# Reading a nanobody interface on 7-cyano-7-deazaguanine synthase

The target is 7-cyano-7-deazaguanine synthase from Pseudomonadota, an enzyme on the bacterial route to the modified nucleoside queuosine. The chain modelled here may be only one domain of it.

Target sequence: MTESAGKKALVLFSGGQDSTVCLAWALARFAEVETVGFDYGQSHAVELDCRDEVRAGLAALDPAWAARLGPDHLIHLAELGQISDTAFT

The binder is a nanobody, a single antibody domain that reaches its target mainly through three loops, CDR1, CDR2 and CDR3.

Starting binder sequence: QVQLVESGGGPVEAGGSLRLSCAASGRDVSRYHIAWFRQAPGKEREFLSVLFGGTDLTSIADSVKGRFTMSRDPAKITVYLQMNGLKPEDTAVYYCAARPRSNSGYFVRPESYDDWGQGTQVTVSS

Computed backbone of the complex, before any changes:
Amino acid sequence: MTESAGKKALVLFSGGQDSTVCLAWALARFAEVETVGFDYGQSHAVELDCRDEVRAGLAALDPAWAARLGPDHLIHLAELGQISDTAFT
Amino acid sequence: QVQLVESGGGPVEAGGSLRLSCAASGRDVSRYHIAWFRQAPGKEREFLSVLFGGTDLTSIADSVKGRFTMSRDPAKITVYLQMNGLKPEDTAVYYCAARPRSNSGYFVRPESYDDWGQGTQVTVSS
């Protein structure tokens, strides 16, 4: 029941249904939960707002979840593209 | 880059109520989470509540849940902290603070907030 308490989780979080279930699962079990996602450019502002709204919605459900929900790490593909072009091309 | 001004503090008798206001101004205020903290003498700043930017959703710390509520007036970009059943232990300087929605950090930690108001004193007599 509390075996994961005090541990830290990092959740790959797109804002979609499956990732939201994973995030809620982690918030129920871990003392510290961070998210990571990707920024793909201009159409992305709508997707970023959705991610923010889902994170806010989960944090609003339970004060403990608001306390556990930590940094959102957003990886900008322009930066990864510079590194990834070297690796993939 | 959000300007924040608190008001509504003052002396109050135990069991009484106060409503604090935080007038937020600046460009694109909806892109910020706005929170209330308090700091009693000799103590660290304590998280009380947050209004999640771009939403009407809030979270209230367990220590004050049931007594304090947070709300906003969207027309005026003002956030409120309604405080009921006040106790001498609630005596503190109350601050509102703002952080961009894009900011990396925990909602409950003061270090995650970039913009702070000057604070308003609440003094609860027994």
């Amino acid at each position: 029941m509390t075996e994961s308490a005090g541990k830290k989780a990092l959740v790959l979080f797109s804002g979609g249904q499956d990732s939201t279930v994973c995030l809620a699962w982690a918030l129920a079990r871990f003392a510290e939960v961070e998210t990571v996602g990707f920024d793909y450019g201009q159409s992305h502002a709508v997707e970023l707002d959705c991610r923010d709204e889902v994170r806010a919605g989960l944090a609003a459900l339970d004060p403990a979840w608001a306390a556990r929900l930590g940094p959102d790490h957003l990886i900008h593909l322009a930066e990864l593209g510079q590194i990834s072009d070297t690796a993939f091309t | 880059q959000v300007q924040l001004v608190e008001s509504g503090g003052g002396p109050v008798e135990a069991g009484g109520s106060l409503r604090l206001s935080c007038a937020a101004s600046g460009r694109d205020v909806s892109r910020y989470h706005i929170a209330w903290f308090r700091q009693a003498p000799g103590k660290e700043r304590e998280f009380l509540s947050v209004l999640f930017g771009g939403t009407d959703l809030t979270s209230i710390a367990d220590s004050v849940k049931g007594r304090f509520t947070m709300s906003r007036d969207p027309a005026k970009i003002t956030v409120y902290l309604q405080m009921n059943g006040l106790k001498p232990e609630d005596t503190a300087v109350y601050y509102c603070a703002a952080r961009p929605r894009s900011n990396s950090g925990y909602f409950v930690r003061p270090e995650s907030y970039d913009d702070w108001g000057q604070g308003t004193q609440v003094t609860v007599s027994s």

Both chains are numbered sequentially as shown, so binder positions do not follow an antibody numbering scheme. The structures are modelled, and each verdict on binding is computed from how the modelled interface rates; nothing here is measured.

The starting design sits on a helical face of the target that is acidic at one end and rich in alanine further along, and it reaches over to a neighboring loop and strand. In CDR1, binder R31 forms a salt bridge with target D49, and R101 in CDR3 pairs with the same aspartate while lying against D52. In CDR2, F52 rests on the helix residues A56, A59 and A60, with L57 also touching A60. The framework residues D62 and K65 lean on P63.

The rest of CDR3 covers the far side. Y106 hydrogen-bonds to E32 and spreads over R68, L69, G70 and P71. F107 lies against A59 and L69, V108 meets A67, and S104 touches P71. Each swap below is made on the parent sequence, meaning the best design up to that point.

## R31H in CDR1

Carrying R31H, the complex with the target is predicted to be about as stable as the parent sequence. R31 sits in CDR1 and forms a salt bridge with target D49. H31 makes no lasting contact with the target at all. Histidine is shorter than arginine and often uncharged, which probably explains the lost bridge. Binder R101 also pairs with D49 in the parent, so that aspartate need not be left without a partner. The parent stays as it is.

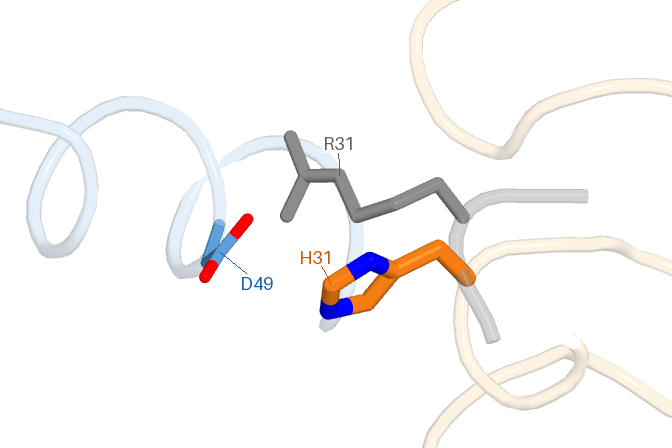
Close-up of R31H, with the old side chain in gray, the new one in orange and target residue D49 in blue. In every panel, a dashed line is a polar contact in that particular model; a bond that most other predictions lack is treated as absent in the text.

## F52L in CDR2

Carrying F52L, the binder is predicted to be severely impaired in binding relative to the parent sequence. F52 is the CDR2 side chain that lies across target A56, A59 and A60. With leucine there, the modelling no longer settles on a reliable placement, so there are no new contacts to interpret. Leucine is still greasy but lacks the flat aromatic ring, and the likely inference is that this alanine surface needs more coverage than leucine gives. F52 is kept.

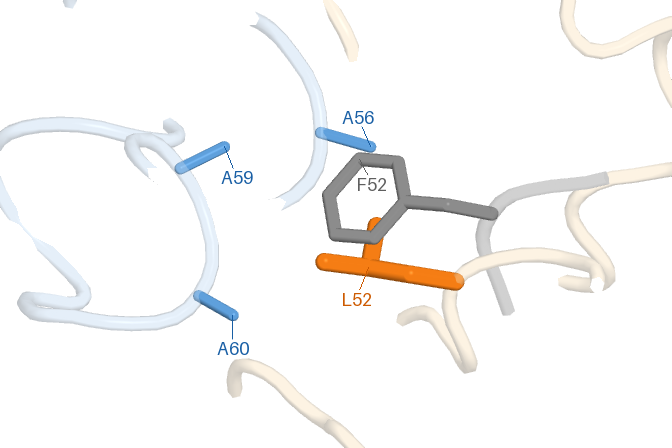
Close-up of F52L, with target residues A56, A59 and A60.

## V108F in CDR3

The short version for V108F: likely worse binding, by the computed ranking. V108, in CDR3, sits against target A67. F108 keeps that contact and adds A66, so the interface gains apolar contact while the prediction gets worse. One plausible reason is size: phenylalanine is much bulkier than valine and may be hard to fit here without strain. The contacts alone do not show this. V108 remains in the parent.

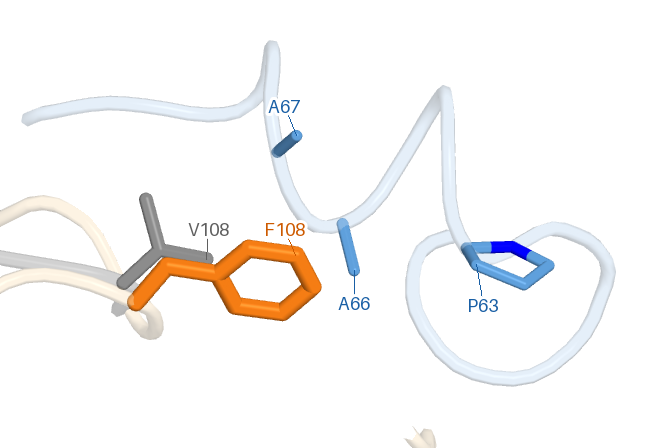
Close-up of V108F, with target residues P63, A66 and A67.

## L57M in CDR2

Variant L57M on the binder; affinity is predicted to be roughly matched to the parent sequence. L57 lies toward the end of CDR2 and touches target A60. M57 keeps that contact and extends to A56 and G57. Methionine is as apolar as leucine, and more flexible, so the wider reach makes sense. The extra contact brings no clear predicted gain, and the parent is unchanged.

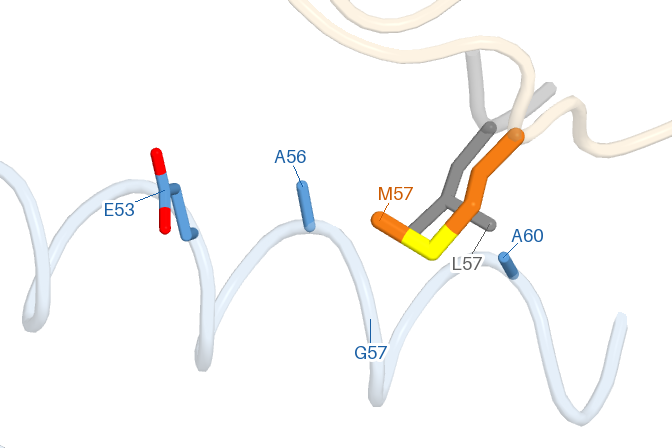
Close-up of L57M, with target residues E53, A56, G57 and A60.

## L57Q in CDR2

Carrying L57Q, the complex is again expected to be about as stable as the parent sequence. This swap puts a polar amide at the same position, and Q57 still rests on target A60. Other parts of the binder shift: T55 now touches E53, R101 adds a salt bridge with E53, and S104 reaches D72. None of this moves the prediction noticeably. Since polar and apolar side chains of similar length both hold the contact with A60, the position probably depends little on greasiness. L57 stays.

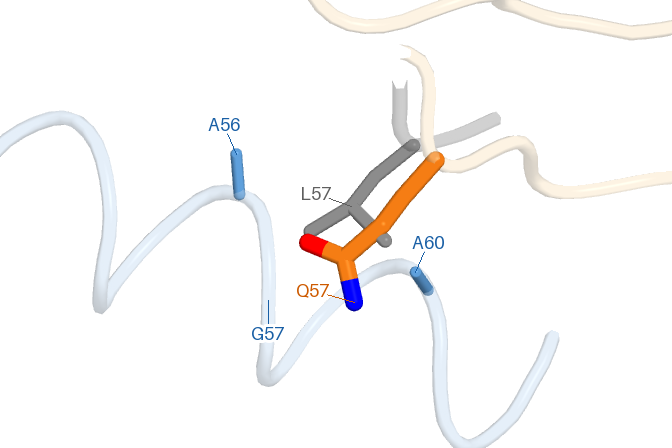
Close-up of L57Q, with target residues A56, G57 and A60.

## Y106S in CDR3

Carrying Y106S, the binder is predicted to be roughly unchanged in binding relative to the parent sequence. Y106 is the CDR3 tyrosine that hydrogen-bonds to target E32 and covers R68, L69, G70 and P71. S106 is far smaller, loses the bond to E32, and only grazes L69, G70 and P71.

The rest of the interface rearranges. H33 hydrogen-bonds to D52, S59 bonds to the backbone of A59, and R101 trades its salt bridge with D49 for one with E53, while F52 loses its contact with A59. The new polar contacts may compensate for the lost tyrosine, though that is only an inference. The parent keeps Y106.

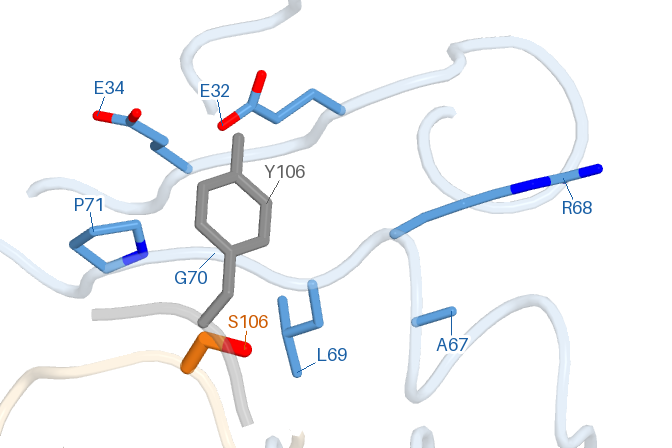
Close-up of Y106S, with target residues E32, E34, A67, R68, L69, G70 and P71.

## F107R in CDR3

The short version for F107R: likely much worse binding, as modelled. F107 lies in CDR3 against target A59 and L69, both apolar. With arginine in its place, no trustworthy placement of the binder emerges, and the new contacts cannot be read. A positive charge gains nothing from an alanine and a leucine and is costly to strip of water, which is the probable reason. Acidic residues do lie elsewhere on this face, but they do not rescue the swap. F107 stays for now.

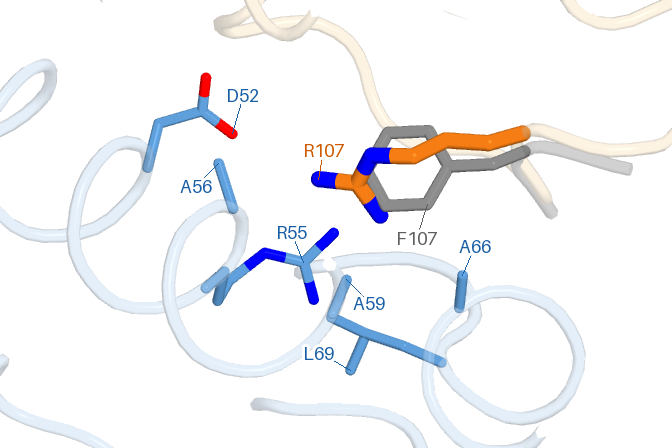
Close-up of F107R, with target residues D52, R55, A56, A59, A66 and L69.

## F52V in CDR2

Variant F52V on the binder; affinity is predicted to be greatly decreased relative to the parent sequence. This returns to the CDR2 phenylalanine on target A56, A59 and A60. As with leucine, the modelled complex has no dependable arrangement. Valine is smaller still, so the same inference holds: an apolar side chain is not enough here if it lacks the breadth of the aromatic ring. The parent keeps F52.

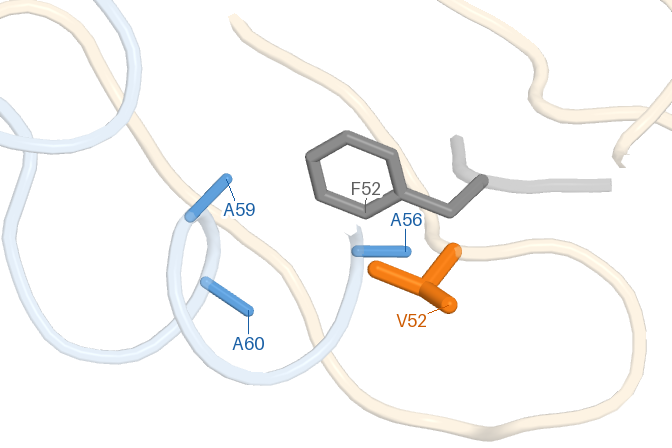
Close-up of F52V, with target residues A56, A59 and A60.

## S59D in CDR2

Carrying S59D, the complex is predicted to be less stable than the parent sequence. S59, at the end of CDR2, makes only slight contact with target A59, P63 and A66. D59 presses more firmly on A60 and P63. Elsewhere R101 gains a salt bridge with E53 and S104 reaches D72, yet the outcome is still worse. The likely problem is a negative charge placed against alanine and proline, which offer it no partner. S59 is retained.

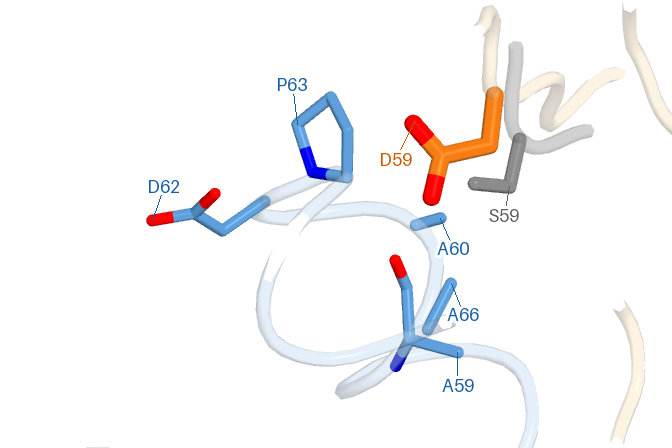
Close-up of S59D, with target residues A59, A60, D62, P63 and A66.

## F107Y in CDR3

Carrying F107Y, the binder is predicted to be improved in binding relative to the parent sequence. Y107 rests on the same target residues as F107 did, A59 and L69. Around it, R101 gains a salt bridge with E53, and Y106 no longer lies against E32, though it keeps its hydrogen bond there.

Tyrosine keeps the aromatic ring and adds a hydroxyl, so the apolar contact survives. What produces the gain is less clear. The bridge to E53 also appears in L57Q and Y106S, which are predicted neutral, and in S59D, which is predicted worse, so it is not a sufficient explanation. F107Y is carried forward, and the parent now has Y107.

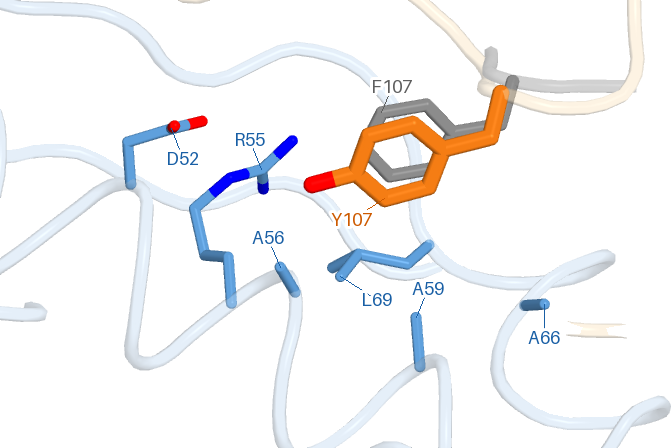
Close-up of F107Y, with target residues D52, R55, A56, A59, A66 and L69.

## Y106L in CDR3

The short version for Y106L: likely much worse binding, on the computed evidence. In the new parent, Y106 hydrogen-bonds to target E32 and lies over R68, L69, G70 and P71. With L106 the modelling finds no placement it can stand behind. Leucine cannot form the side-chain hydrogen bond to E32, and it sets a greasy group near a charged residue, which may be why it fails. Serine, tried here before F107Y came in, also loses that bond but is polar and small. Y106 stays.

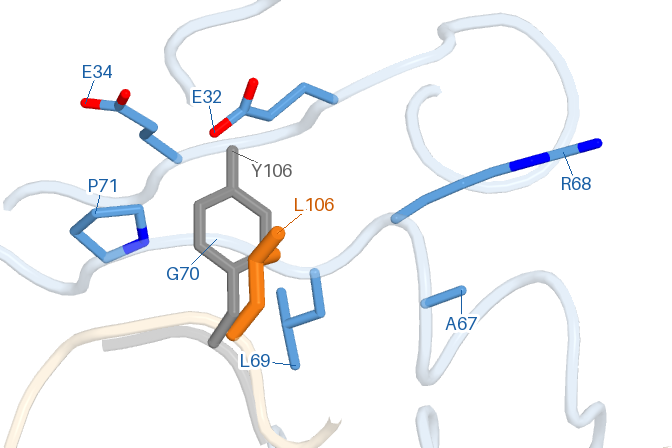
Close-up of Y106L, with target residues E32, E34, A67, R68, L69, G70 and P71.

## G54N in CDR2

Variant G54N on the binder; affinity is predicted to be decreased relative to the parent sequence. G54 lies in the CDR2 turn and just brushes target E53. N54 makes fuller contact with E53, and neighboring T55 joins it. In the same model, R31 loses its salt bridge with D49 and R101 loses its bridge with E53. Trading charge pairs for neutral contacts with an acidic residue is a plausible cause of the decline. The parent keeps G54.

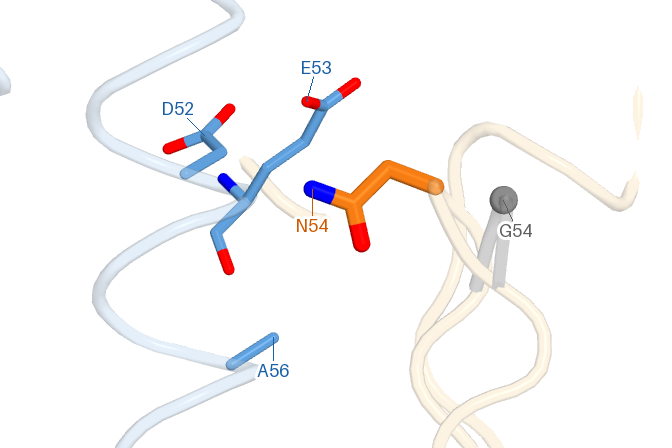
Close-up of G54N, with target residues D52, E53 and A56.

## R31G in CDR1

Carrying R31G, the complex is predicted to be about as stable as the parent sequence. The swap removes the whole side chain that pairs with target D49, and G31 makes no lasting contact of its own. R101 also loses its salt bridges with D49 and E53 in this model. One might expect such losses to show, and the contacts do not explain why they don't. R31 remains in the parent.

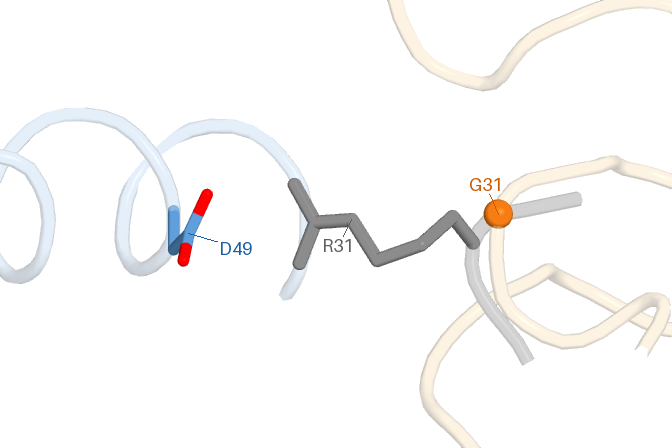
Close-up of R31G, with target residue D49.

## Y106H in CDR3

Carrying Y106H, the binder is predicted to be severely impaired in binding relative to the parent sequence. The tyrosine's hydrogen bond to target E32 disappears, along with its contacts on R68 and P71. H106 instead bonds to the backbone of A67 and L69 and lies against A67, L69 and G70. Elsewhere, R101 loses its salt bridge with D49 and S104 comes away from P71. Histidine is aromatic and polar but smaller than tyrosine, so it probably cannot cover the same ground. Y106 is kept.

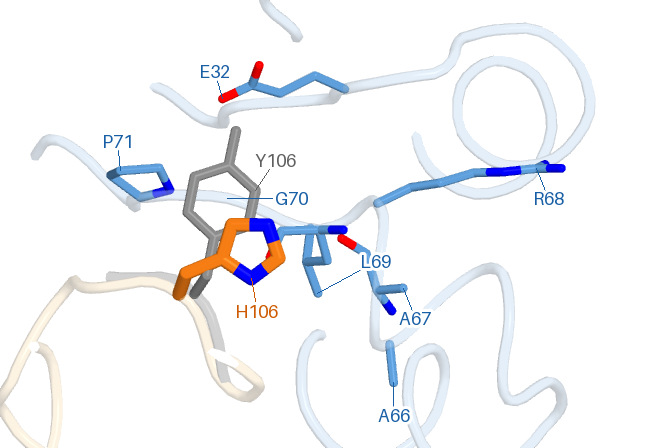
Close-up of Y106H, with target residues E32, A66, A67, R68, L69, G70 and P71.

## S104L in CDR3

The short version for S104L: likely worse binding, by prediction. S104 sits in CDR3 against target P71 and D72. L104 keeps D72 but loses P71. Its backbone hydrogen-bonds to R55 and also pairs with the backbone of D72. Even with those bonds, the prediction falls. The side chain itself is now a greasy group against an acidic aspartate, a poor match that may account for the drop. S104 stays.

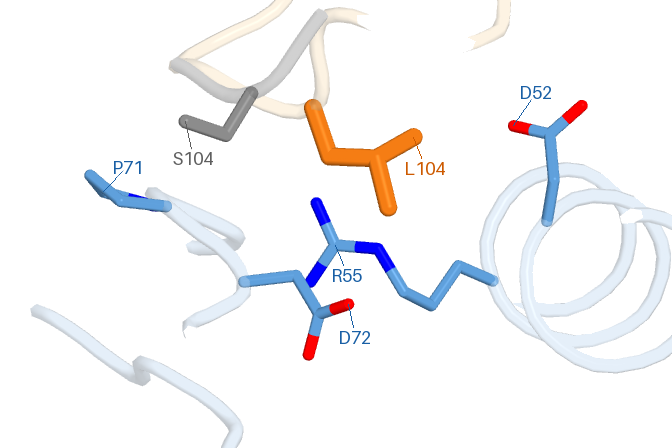
Close-up of S104L, with target residues D52, R55, P71 and D72.

## R99Q in CDR3

Variant R99Q on the binder; affinity is predicted to be increased relative to the parent sequence. R99 lies at the start of CDR3 and has no lasting contact with the target, and neither does Q99. The differences are elsewhere. S104 hydrogen-bonds to R55, and R109 forms a salt bridge with E32, while S104 gives up P71 and Y106 gives up R68.

The swap removes a positive charge from the binder, and any benefit must be indirect, perhaps through the way CDR3 settles. The contacts do not show how. R99Q is carried forward, so the parent now has Q99 and Y107.

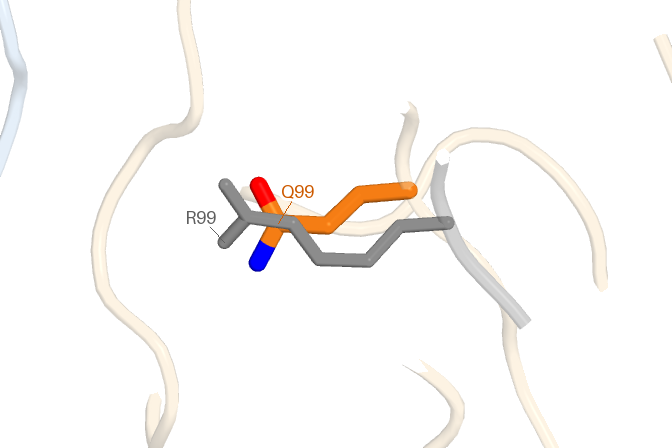
Close-up of R99Q, where no target residue is close enough to be drawn.

## F52S in CDR2

Carrying F52S, the complex is predicted to be less stable than the parent sequence. F52 still covers target A56, A59 and A60 in this parent, whereas S52 only skims D52 and A56. Y107 moves onto A56, and L57 loses A60. Serine is small and polar, so it probably leaves the alanine patch poorly covered. Here the drop is plain, not large as with leucine and valine, but those were tried on the starting design, so the sizes are not directly comparable. F52 stays.

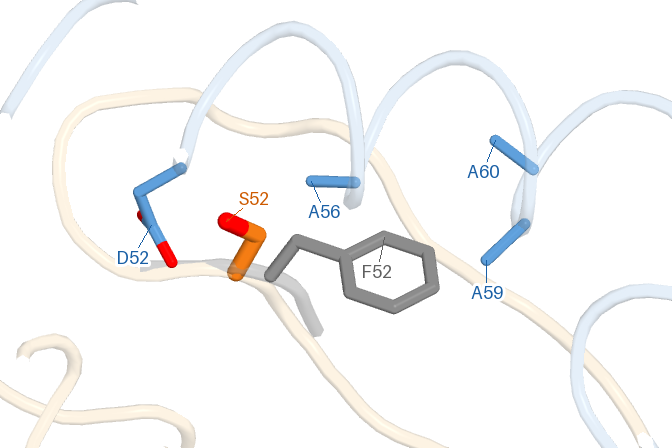
Close-up of F52S, with target residues D52, A56, A59 and A60.

## S104Y in CDR3

Carrying S104Y, the binder is predicted to be impaired in binding relative to the parent sequence. S104 now hydrogen-bonds to target R55 and pairs backbone to backbone with D72. Y104 loses both bonds and makes only faint contact with P71 and D72. Y107 picks up A66, but H33 loses its hydrogen bond to D52. Tyrosine can form hydrogen bonds too, so its bulk is the likelier difficulty. The parent keeps S104.

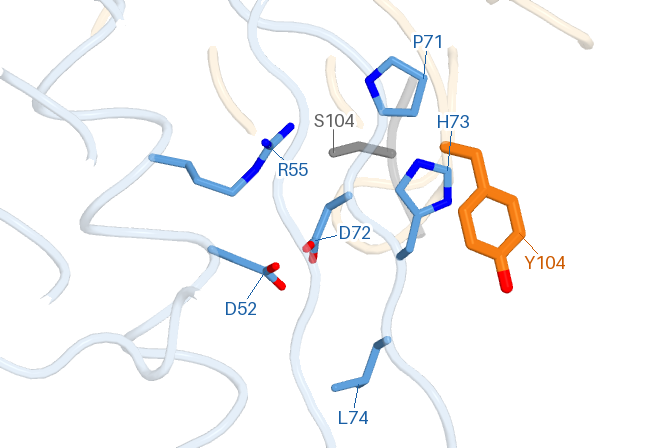
Close-up of S104Y, with target residues D52, R55, P71, D72, H73 and L74.

## R101L in CDR3

The short version for R101L: likely worse binding, as computed. In this parent, R101 forms salt bridges with target D49, D52 and E53 and lies along D49 and D52. L101 keeps only the contact with D52, and H33 loses its hydrogen bond to the same residue. Leucine has no charge to offer an acidic cluster, which is the simplest reading of the decline. R101 stays in the parent.

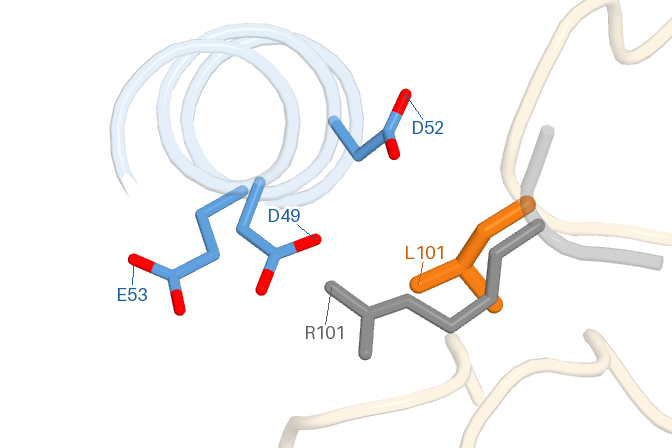
Close-up of R101L, with target residues D49, D52 and E53.

## The best design

The best design is the starting nanobody with F107Y and R99Q, and it is predicted to bind far better than the start.

Final binder sequence: QVQLVESGGGPVEAGGSLRLSCAASGRDVSRYHIAWFRQAPGKEREFLSVLFGGTDLTSIADSVKGRFTMSRDPAKITVYLQMNGLKPEDTAVYYCAAQPRSNSGYYVRPESYDDWGQGTQVTVSS

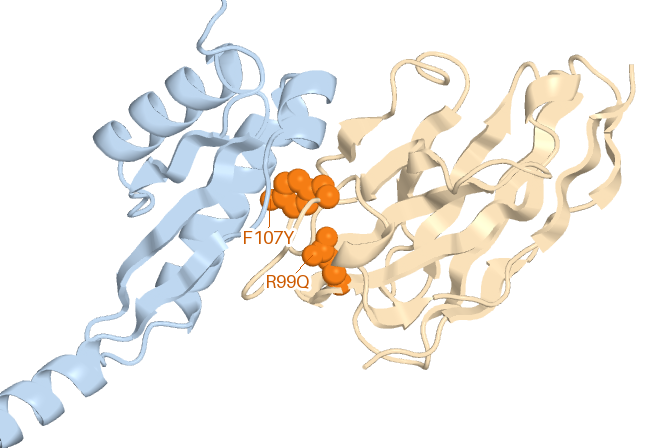
The whole final complex, with the target in pale blue, the binder in pale orange and the side chains that differ from the start as orange spheres.

## What this target wants from a binder

The predictions favor a binder that matches the helical face in sections. Over target A56, A59 and A60, they favor a broad aromatic side chain at binder position 52. Leucine, valine and serine all fall short of phenylalanine there. Next to it, over A59 and L69, position 107 also favors an aromatic, with tyrosine ahead of phenylalanine and arginine strongly disfavored.

At the acidic end, around D49, D52 and E53, the predictions favor keeping arginine at position 101, since leucine loses the salt bridges and ranks worse. The arginine at position 31 looks dispensable, as histidine and glycine both leave the prediction about where it was. R101's own bridges are absent in the R31G model without a predicted cost, so no single salt bridge should be treated as decisive.

Near R55 and D72, position 104 favors a small polar serine over leucine or tyrosine. Position 106, facing E32 and the loop from L69 to P71, is best left as tyrosine: leucine and histidine rank far worse. Serine ranks about level, but it was tried before F107Y, so how it would fare beside Y107 is unknown.

Some positions mainly call for restraint. Valine at 108 is favored over phenylalanine, glycine at 54 over asparagine, and serine at 59 over aspartate, even though each replacement touches the target more fully. Position 57 tolerates leucine, methionine or glutamine. More contact, then, is not a reliable guide to better predicted binding.

Finally, R99Q suggests that a residue off the interface can matter, through effects the contacts leave unexplained. For a new design on this site, the predictions favor aromatic cover over the alanines, arginine toward the acidic cluster and a small polar residue by D72, while avoiding charge against the apolar patch and bulk where the fit already works.